The starting design is a 75-residue helical minibinder that lays its first helix across strands and loops of an RNA 2',3'-cyclic phosphodiesterase from an unclassified Cenarchaeum. Helices 3 and 4 add contacts alongside. All structures here are computed, and every binding outcome is a prediction drawn from a modeled interface.

Target sequence: MMRVFVAADITDNVLINNIISAQSVIGGRNVKQENLHFTLQFLGEVDESSIPDIINKLQTIKFDGFDVTLHGIGTFGRPARLIWVGVTDHTPLQELSDSIGHTLEQKSNKKFTPHLTISRLKKNDKINITPYKDYTWGVQHMDRFKIKRSVLAPTGPVYTDMAEVTCN

Starting binder sequence: PSNLTLEELAQQARDALEAFSDEVEVLEGVDIDFDDFLRRYAERTGLSEPRALIALLAKGQEVVTELFKEFAAEQ

A model of the two together, with the target as the first chain:
Amino acid sequence: MMRVFVAADITDNVLINNIISAQSVIGGRNVKQENLHFTLQFLGEVDESSIPDIINKLQTIKFDGFDVTLHGIGTFGRPARLIWVGVTDHTPLQELSDSIGHTLEQKSNKKFTPHLTISRLKKNDKINITPYKDYTWGVQHMDRFKIKRSVLAPTGPVYTDMAEVTCN
Amino acid sequence: PSNLTLEELAQQARDALEAFSDEVEVLEGVDIDFDDFLRRYAERTGLSEPRALIALLAKGQEVVTELFKEFAAEQ
């Protein structure tokens, strides 16, 4: 069994630099730049023998590239456990996520809201995200998505790419 | 070198398992109170919490995910 998800990575250097600068000020356990991504679909534990078929199905998806403007900041959890960066218009990401879900015949993923996790928090961490509530981080051009596996290592979840699908 | 104390190994395991529990909660919709999970798991197994953390990490992600779901369903 493999733990598998479909994601679009953050690769714009200006956007990454702004996020890293904020991480250094806000605190918490920061997500490394190579792990910054939007999750588009979570497939869960899948039989390894199914991976080639999943990749082949995903390769049939046709989509045009689009821009995503990252704006604002929030937390998840009570008490807060994650810090996330928002998106001004989540519709293109949601449509891509829905297309992937439909192609793979996934059950409804109506709980998936596009967001970018940048830090994880411990129960007693004190943080101040107020300066970023109305902050525009930059733009990520979305021209591809990847099929990734997650492995729980002594350092936490480690992600590896298994395949990539590019836009038209 | 491998001269980490039990406390240091347990803290490393805690950090990894907490990050994993957040992933499971966000992606699979399981409401996980990690401190409560660890306390109840340690009680069930008779392990100290530091030793429970190390044992959990060694069990791997599939087993740990099922334990999170089991304990969340009990409360």

Each design is built on the incumbent, the best so far, and compared with it. Substitutions are always in the binder, and the partners that binder residues touch belong to the target.

The first design combines Asp15Ser, Glu23Lys and Glu25Asn. Asp15 forms salt bridges with the target's Arg29 and Lys122. Glu23 pairs with Arg3 and hydrogen-bonds to Ser150 and Tyr159, while Glu25 pairs with Arg81 and rests on Phe76. The substitutions greatly weaken predicted binding, and no reliable pose emerges. Removing these acids and putting a lysine near Arg3 probably spoils the charge match.

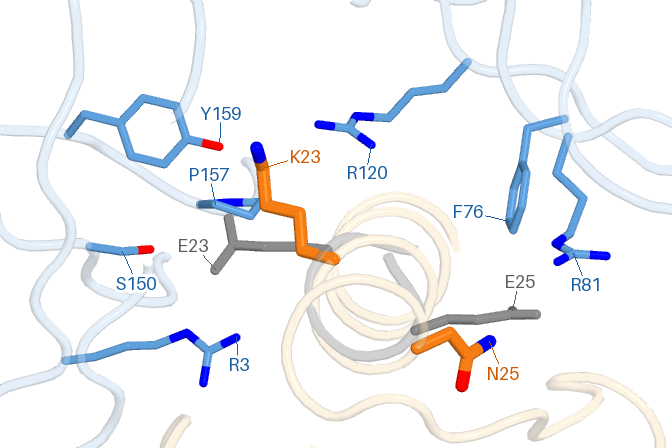
Glu23Lys and Glu25Asn on the earlier pose near Arg3, Arg81 and Tyr159, with old side chains gray, new ones orange and target residues blue. These views use one predicted model apiece and draw its polar contacts as dashes; some don't hold up in repeat predictions, and the text doesn't count them.

Next come Glu18Met, Ala19Phe, Glu28Leu and Glu62Ala. Glu18 pairs with Arg29, Ala19 lies against Pro157, Glu28 engages Arg3 and Phe42, and Glu62 touches Met1 near the like-charged Glu45. In this model, the binder appears far worse at binding, with no dependable placement. Lost salt bridges and crowding at Pro157 may outweigh any relief of repulsion.

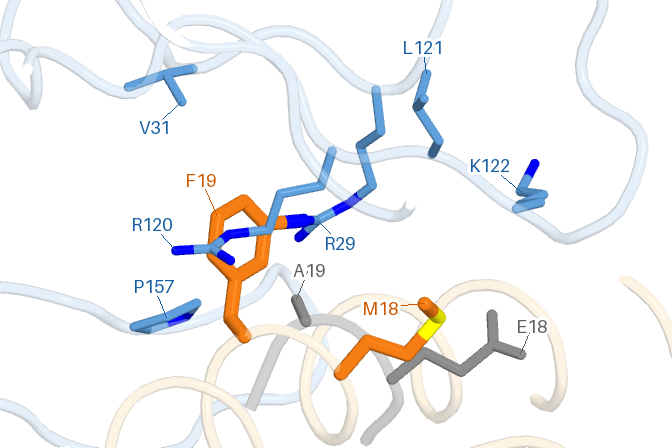
Ala19Phe and Glu18Met near target Arg29, Arg120 and Pro157.

Ala19Glu, Phe20Leu, Glu23Ile and Glu28Gln alter the alanine on Pro157, the ring nestled against Arg3, Leu152 and Pro157, and both acids paired with Arg3. The variant is predicted to associate far less readily than the incumbent, and its position is uncertain. Neither isoleucine nor glutamine can balance the arginine's charge, a likely cost.

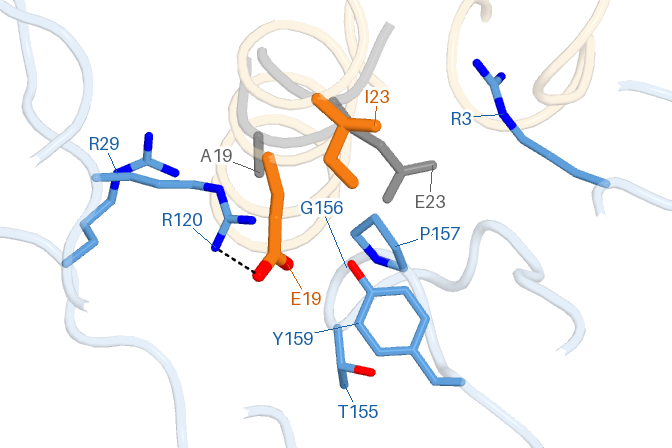
Glu23Ile and Ala19Glu near target Arg3, Pro157 and Tyr159.

The following design carries Glu18Arg, Leu27Ile and Gln61His. Glu18 pairs with Arg29, and Leu27 sits on Thr39 and Phe42. Gln61 lies against Arg3 and Leu152 and hydrogen-bonds to the backbone of Ser150 and Leu152. Predicted affinity falls sharply, without a trustworthy pose. Arginine may repel Arg29, and histidine may miss the backbone groups that glutamine's flexible amide reaches.

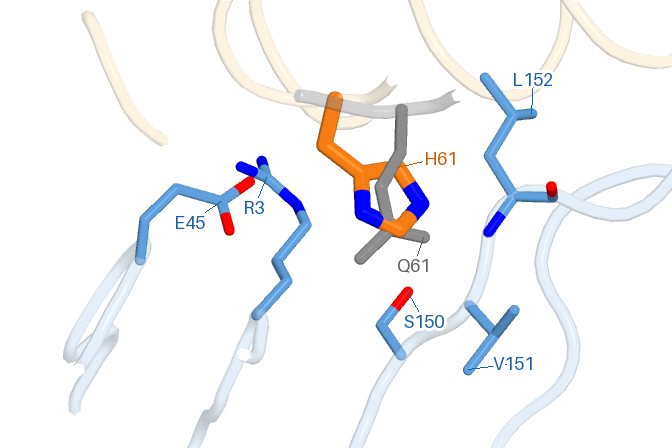
Gln61His near target Arg3, Ser150 and Leu152.

Asp22Lys, Glu23Leu and Leu27Ile replace the contact with Leu82, the polar links to Arg3, Ser150 and Tyr159, and the leucine on Thr39 and Phe42. The modeled interface is plausibly much less stable, and the binder finds no settled position. Leucine cannot make Glu23's bonds, and lysine adds positive charge to an arginine-rich neighborhood.

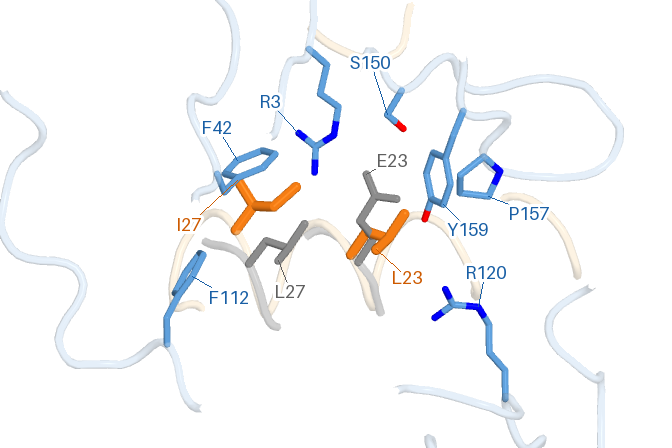
Glu23Leu and Leu27Ile laid onto the earlier pose near target Arg3, Phe42 and Tyr159.

Phe20Leu, Glu25Leu, Glu28Asn and Arg40Met change the ring on Leu152 and Pro157, acids paired with Arg81 and Arg3, and a helix 2 residue with no lasting contact. Applied to the incumbent, they strongly disfavor predicted binding, leaving no credible pose. Thinner packing at position 20 and the lost bridge to Arg3 could both contribute.

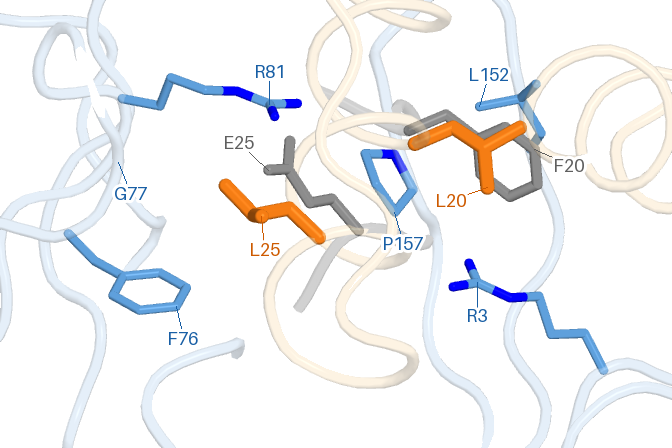
Glu25Leu and Phe20Leu near target Phe76, Arg81, Leu152 and Pro157.

Another design joins Glu28Ser, Leu57Ile, Gln61Asn and Glu62Asp. Glu28 meets Arg3 and Phe42, Leu57 covers Leu152 and Pro154, Gln61 bonds to the target backbone, and Glu62 touches Met1. The set markedly weakens computed binding, and the placement is unreliable. Reach may matter, since asparagine keeps the amide but holds it one carbon closer to the binder.

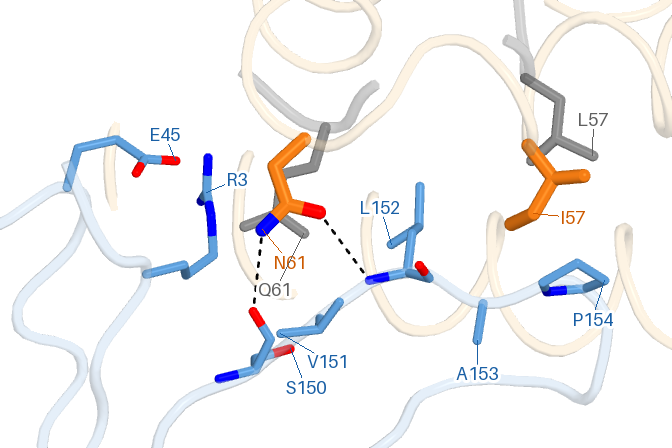
Gln61Asn and Leu57Ile near target Ser150, Leu152 and Pro154.

Asp15Asn, Glu18Leu and Phe20Asn replace the acids facing Arg29 and the ring against Arg3, Leu152 and Pro157. In this model, they appear to leave the binder much poorer at binding. The pose shifts: Asn15 has no stable partner, Leu18 grazes Arg81, and Asn20 hydrogen-bonds to Arg3. Binder Glu23, Leu27 and Thr65 gain contacts with Leu152, Phe5 and Arg3, respectively, but packing on Phe76 and by Asp22 on Leu82 is lost. These gains seem a poor trade for the original packing and salt bridges.

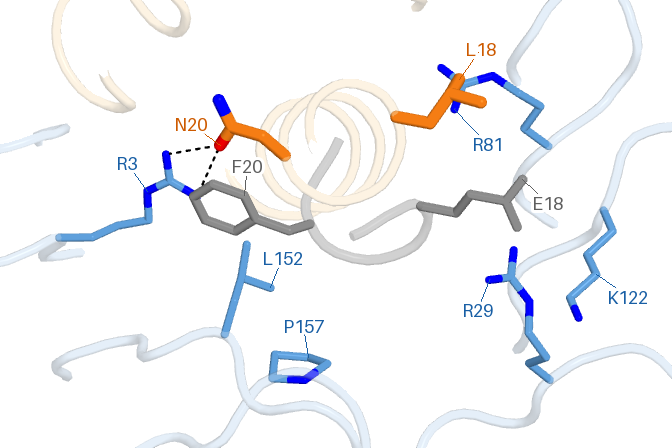
Phe20Asn and Glu18Leu near target Arg3, Arg29, Arg81 and Leu152.

Leu17Tyr, Ala19Val, Phe20His and Glu28Arg alter a light touch on Leu152, both residues packed on Pro157, and a salt bridge to Arg3. This variant is expected to associate much less readily, and no clear pose results. Arginine probably repels Arg3, while histidine offers a smaller, more polar ring to a largely nonpolar patch.

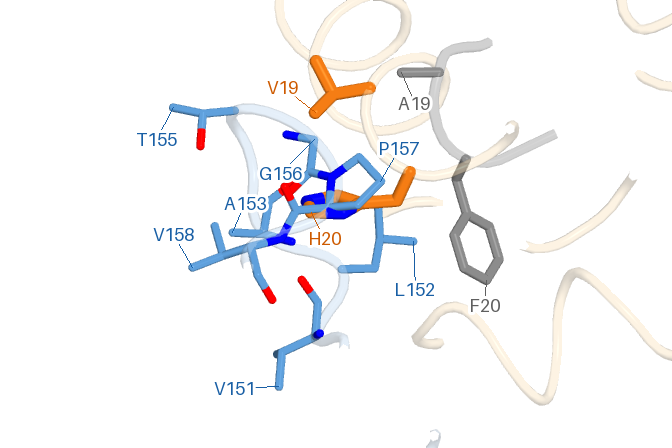
Phe20His and Ala19Val laid onto the earlier pose near target Leu152 and Pro157.

Gln11Asn, Phe20Leu, Leu27Ile and Gln61Trp follow. Gln11 only brushes Lys122, whereas Phe20 and Gln61 both lie on Arg3 and Leu152, and Leu27 on Thr39 and Phe42. Computed affinity drops steeply, with no convincing placement. Tryptophan may be too bulky to reproduce glutamine's backbone hydrogen bonds.

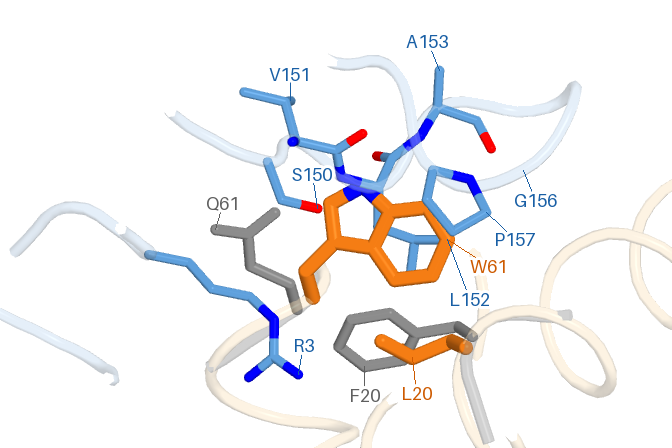
Gln61Trp and Phe20Leu laid onto the earlier pose near target Arg3, Ser150 and Leu152.

The next design has Gln11Asn, Leu27Val, Asp35Leu and Thr65Arg. Leu27 rests on Thr39 and Phe42, while Gln11, Asp35 and Thr65 skim Lys122, Lys123 and Arg3, respectively. The predicted interface is plausibly far less stable, and the pose is unresolved. Valine may fall short of Phe42, and the new arginine may repel Arg3.

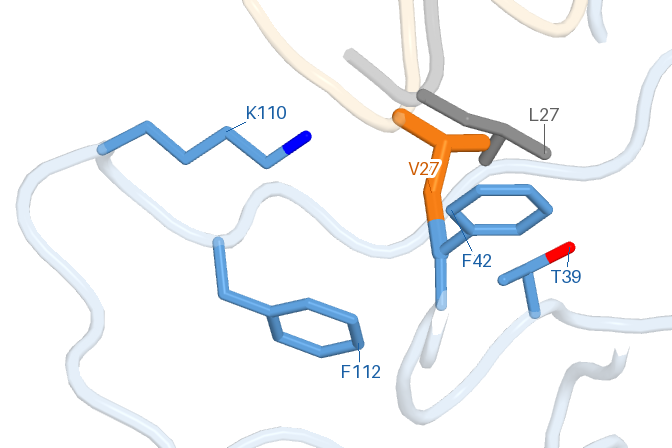
Leu27Val near target Thr39 and Phe42.

Ala16Pro, Glu18Gln and Glu62Tyr replace an alanine skirting the target's Leu152 to Pro157 stretch, a partner of Arg29, and the acid beside Met1 and Glu45. Together they heavily disfavor modeled binding. Pro16 meets Pro154 and Tyr62 lies on Glu45, but Gln18 only grazes Arg29, and binder Leu57 leaves Leu152 and Pro154. Proline lacks the backbone NH that a helix uses, so distortion may compound the lost salt bridge.

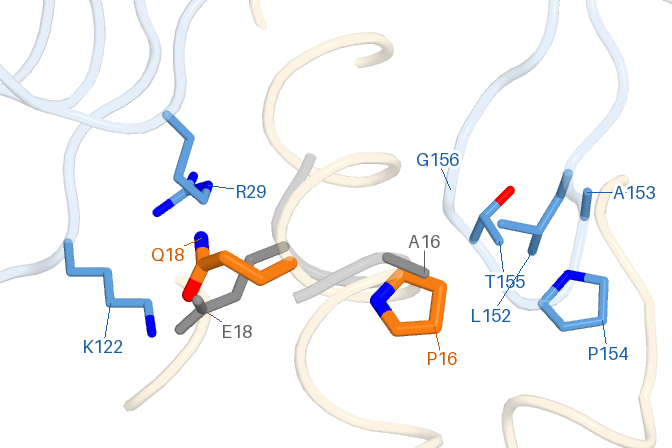
Ala16Pro and Glu18Gln near target Arg29 and Pro154.

Gln12Arg, Asp15Arg, Ala16Met and Val24Glu come next. Asp15 pairs with Arg29 and Lys122, Gln12 and Ala16 lightly touch the Pro154 loop, and Val24 brushes Arg3. The substitutions severely weaken predicted binding and yield no dependable pose. Charge reversal at position 15 and methionine crowding the loop are plausible causes.

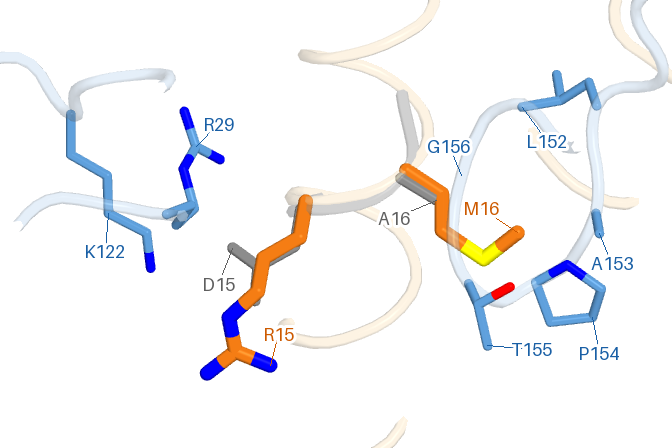
Ala16Met and Asp15Arg laid onto the earlier pose near target Arg29, Lys122 and Pro154.

Gln12Asp, Val24Ile, Leu27Phe and Leu57Ile change slight contacts with Pro154 and Arg3, along with the leucines on Thr39 and Phe42 and on Leu152 and Pro154. In this model, the binder appears far worse at binding. Yet every substituted position keeps its partners, and Phe27 also reaches Phe5. The contacts do not explain the loss.

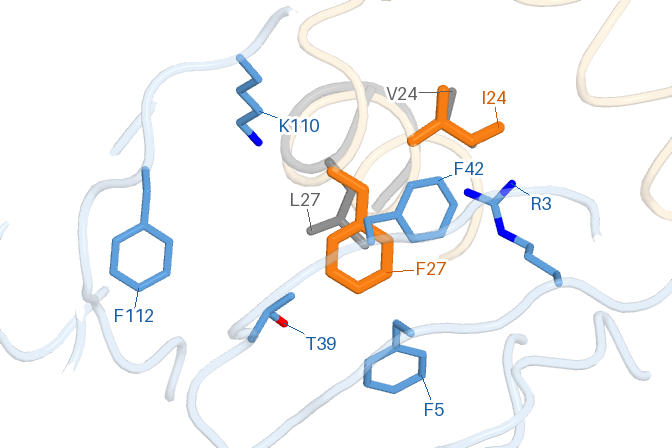
Leu27Phe and Val24Ile near target Arg3, Phe5, Thr39 and Phe42.

Ser21Ala, Asp22Asn and Glu66Ala alter the residue lying on Leu82 and two with no lasting target contact. The variant is predicted to associate more readily and becomes the incumbent, with all three carried forward. Asn22 keeps Leu82 and adds Arg120, and binder Glu25 now packs against Arg81, though Val26 leaves Phe76. Neither alanine makes a steady contact. Alanine's preference for helices may help, but no substitution can be credited alone.

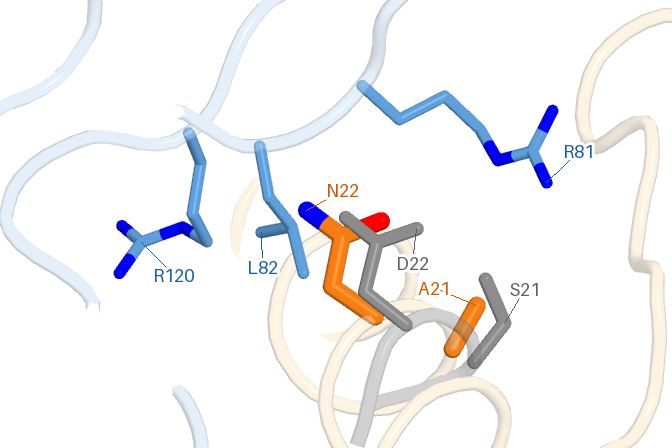
Asp22Asn and Ser21Ala near target Arg81, Leu82 and Arg120.

Asn22Ile, Leu27Lys and Leu57Tyr replace the residues on Leu82 and Arg120, on Thr39 and Phe42, and on Leu152 and Pro154. Predicted affinity decreases, so the incumbent stays. Ile22 trades Leu82 for Arg81, Tyr57 adds Ala153, and Lys27 lies on Phe5 and Phe42 while hydrogen-bonding to His37 and Thr39. Binder Ala16 gains Pro154 and Glu23 gains Pro157, but Ala19 loses Pro157 and Glu25 its packing on Arg81. Placing lysine's charge among aromatic rings may cost more than its hydrogen bonds repay.

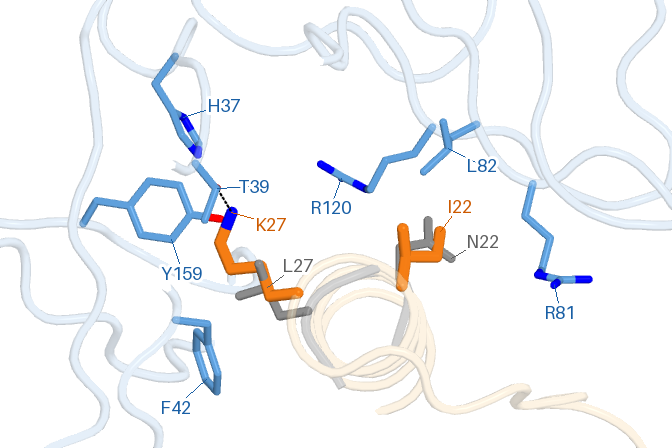
Leu27Lys and Asn22Ile near target His37, Thr39, Phe42 and Arg120.

Asn22Asp, Glu25Phe, Asp36Ser and Leu57Met change the asparagine on Leu82 and Arg120, the glutamate paired with Arg81, a residue without steady contacts, and the leucine on Leu152 and Pro154. The modeled interface is plausibly more stable, and this design becomes the incumbent. Phe25 spreads across Phe76, Gly77, Arg81 and Leu82, while the restored Asp22 keeps the packing and takes over the salt bridge to Arg81. Met57 retains only Leu152, and Ser36 stays free. Binder Gln12 settles on Pro154, Glu23 packs on Pro157, and Ala21's backbone hydrogen-bonds to Arg81. A broad ring with an acid nearby probably suits this mixed patch, though the substitutions are not tested separately.

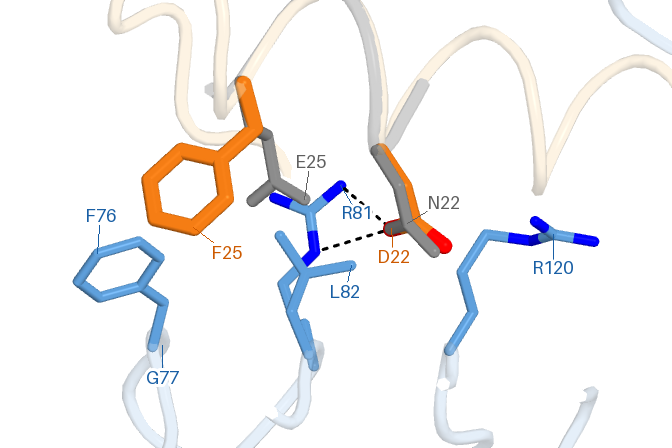
Asn22Asp and Glu25Phe near target Phe76, Gly77, Arg81, Leu82 and Arg120.

That design is the best overall, with a confidently modeled interface and predicted binding far better than the start's. It retains Ser21Ala, Glu25Phe, Asp36Ser, Leu57Met and Glu66Ala.

Final binder sequence: PSNLTLEELAQQARDALEAFADEVFVLEGVDIDFDSFLRRYAERTGLSEPRALIALMAKGQEVVTALFKEFAAEQ

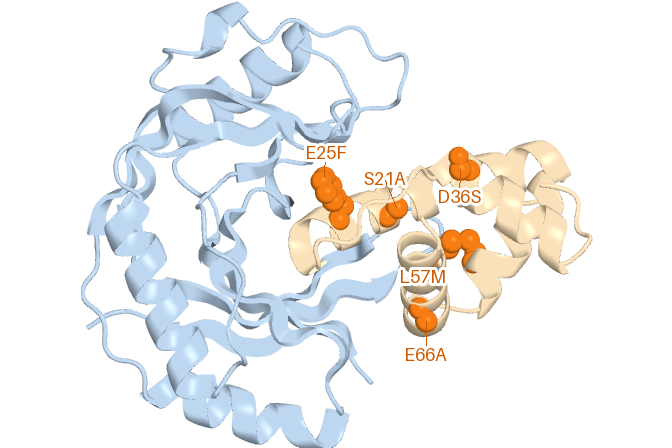
The final complex, with the target pale blue, the binder pale orange and side chains that differ from the start as orange spheres.

The predictions favor a binder that offers acids to this target's basic residues: Glu23 and Glu28 to Arg3, Asp22 and Asp31 to Arg81, and Glu18 to Lys122. Position 22 also accommodates asparagine. Glu23 adds hydrogen bonds to Ser150 and Tyr159, and Gln61 supplies a long amide for the backbone of Ser150 and Leu152. Between these polar links, the favored packing comes from a small Ala19 and an aromatic Phe20 at Pro157, Phe25 over Phe76 and Leu82, Val26 on Leu82, Leu27 on Thr39 and Phe42, and methionine or leucine at 57 on Leu152.

The predictions argue against positive charges facing the target's arginines, proline or bulk at position 16, and replacing Phe20, Glu23, Leu27, Glu28 or Gln61. Because every substitution is tested in company, these preferences remain inferences, and extra contacts alone do not ensure better predicted binding.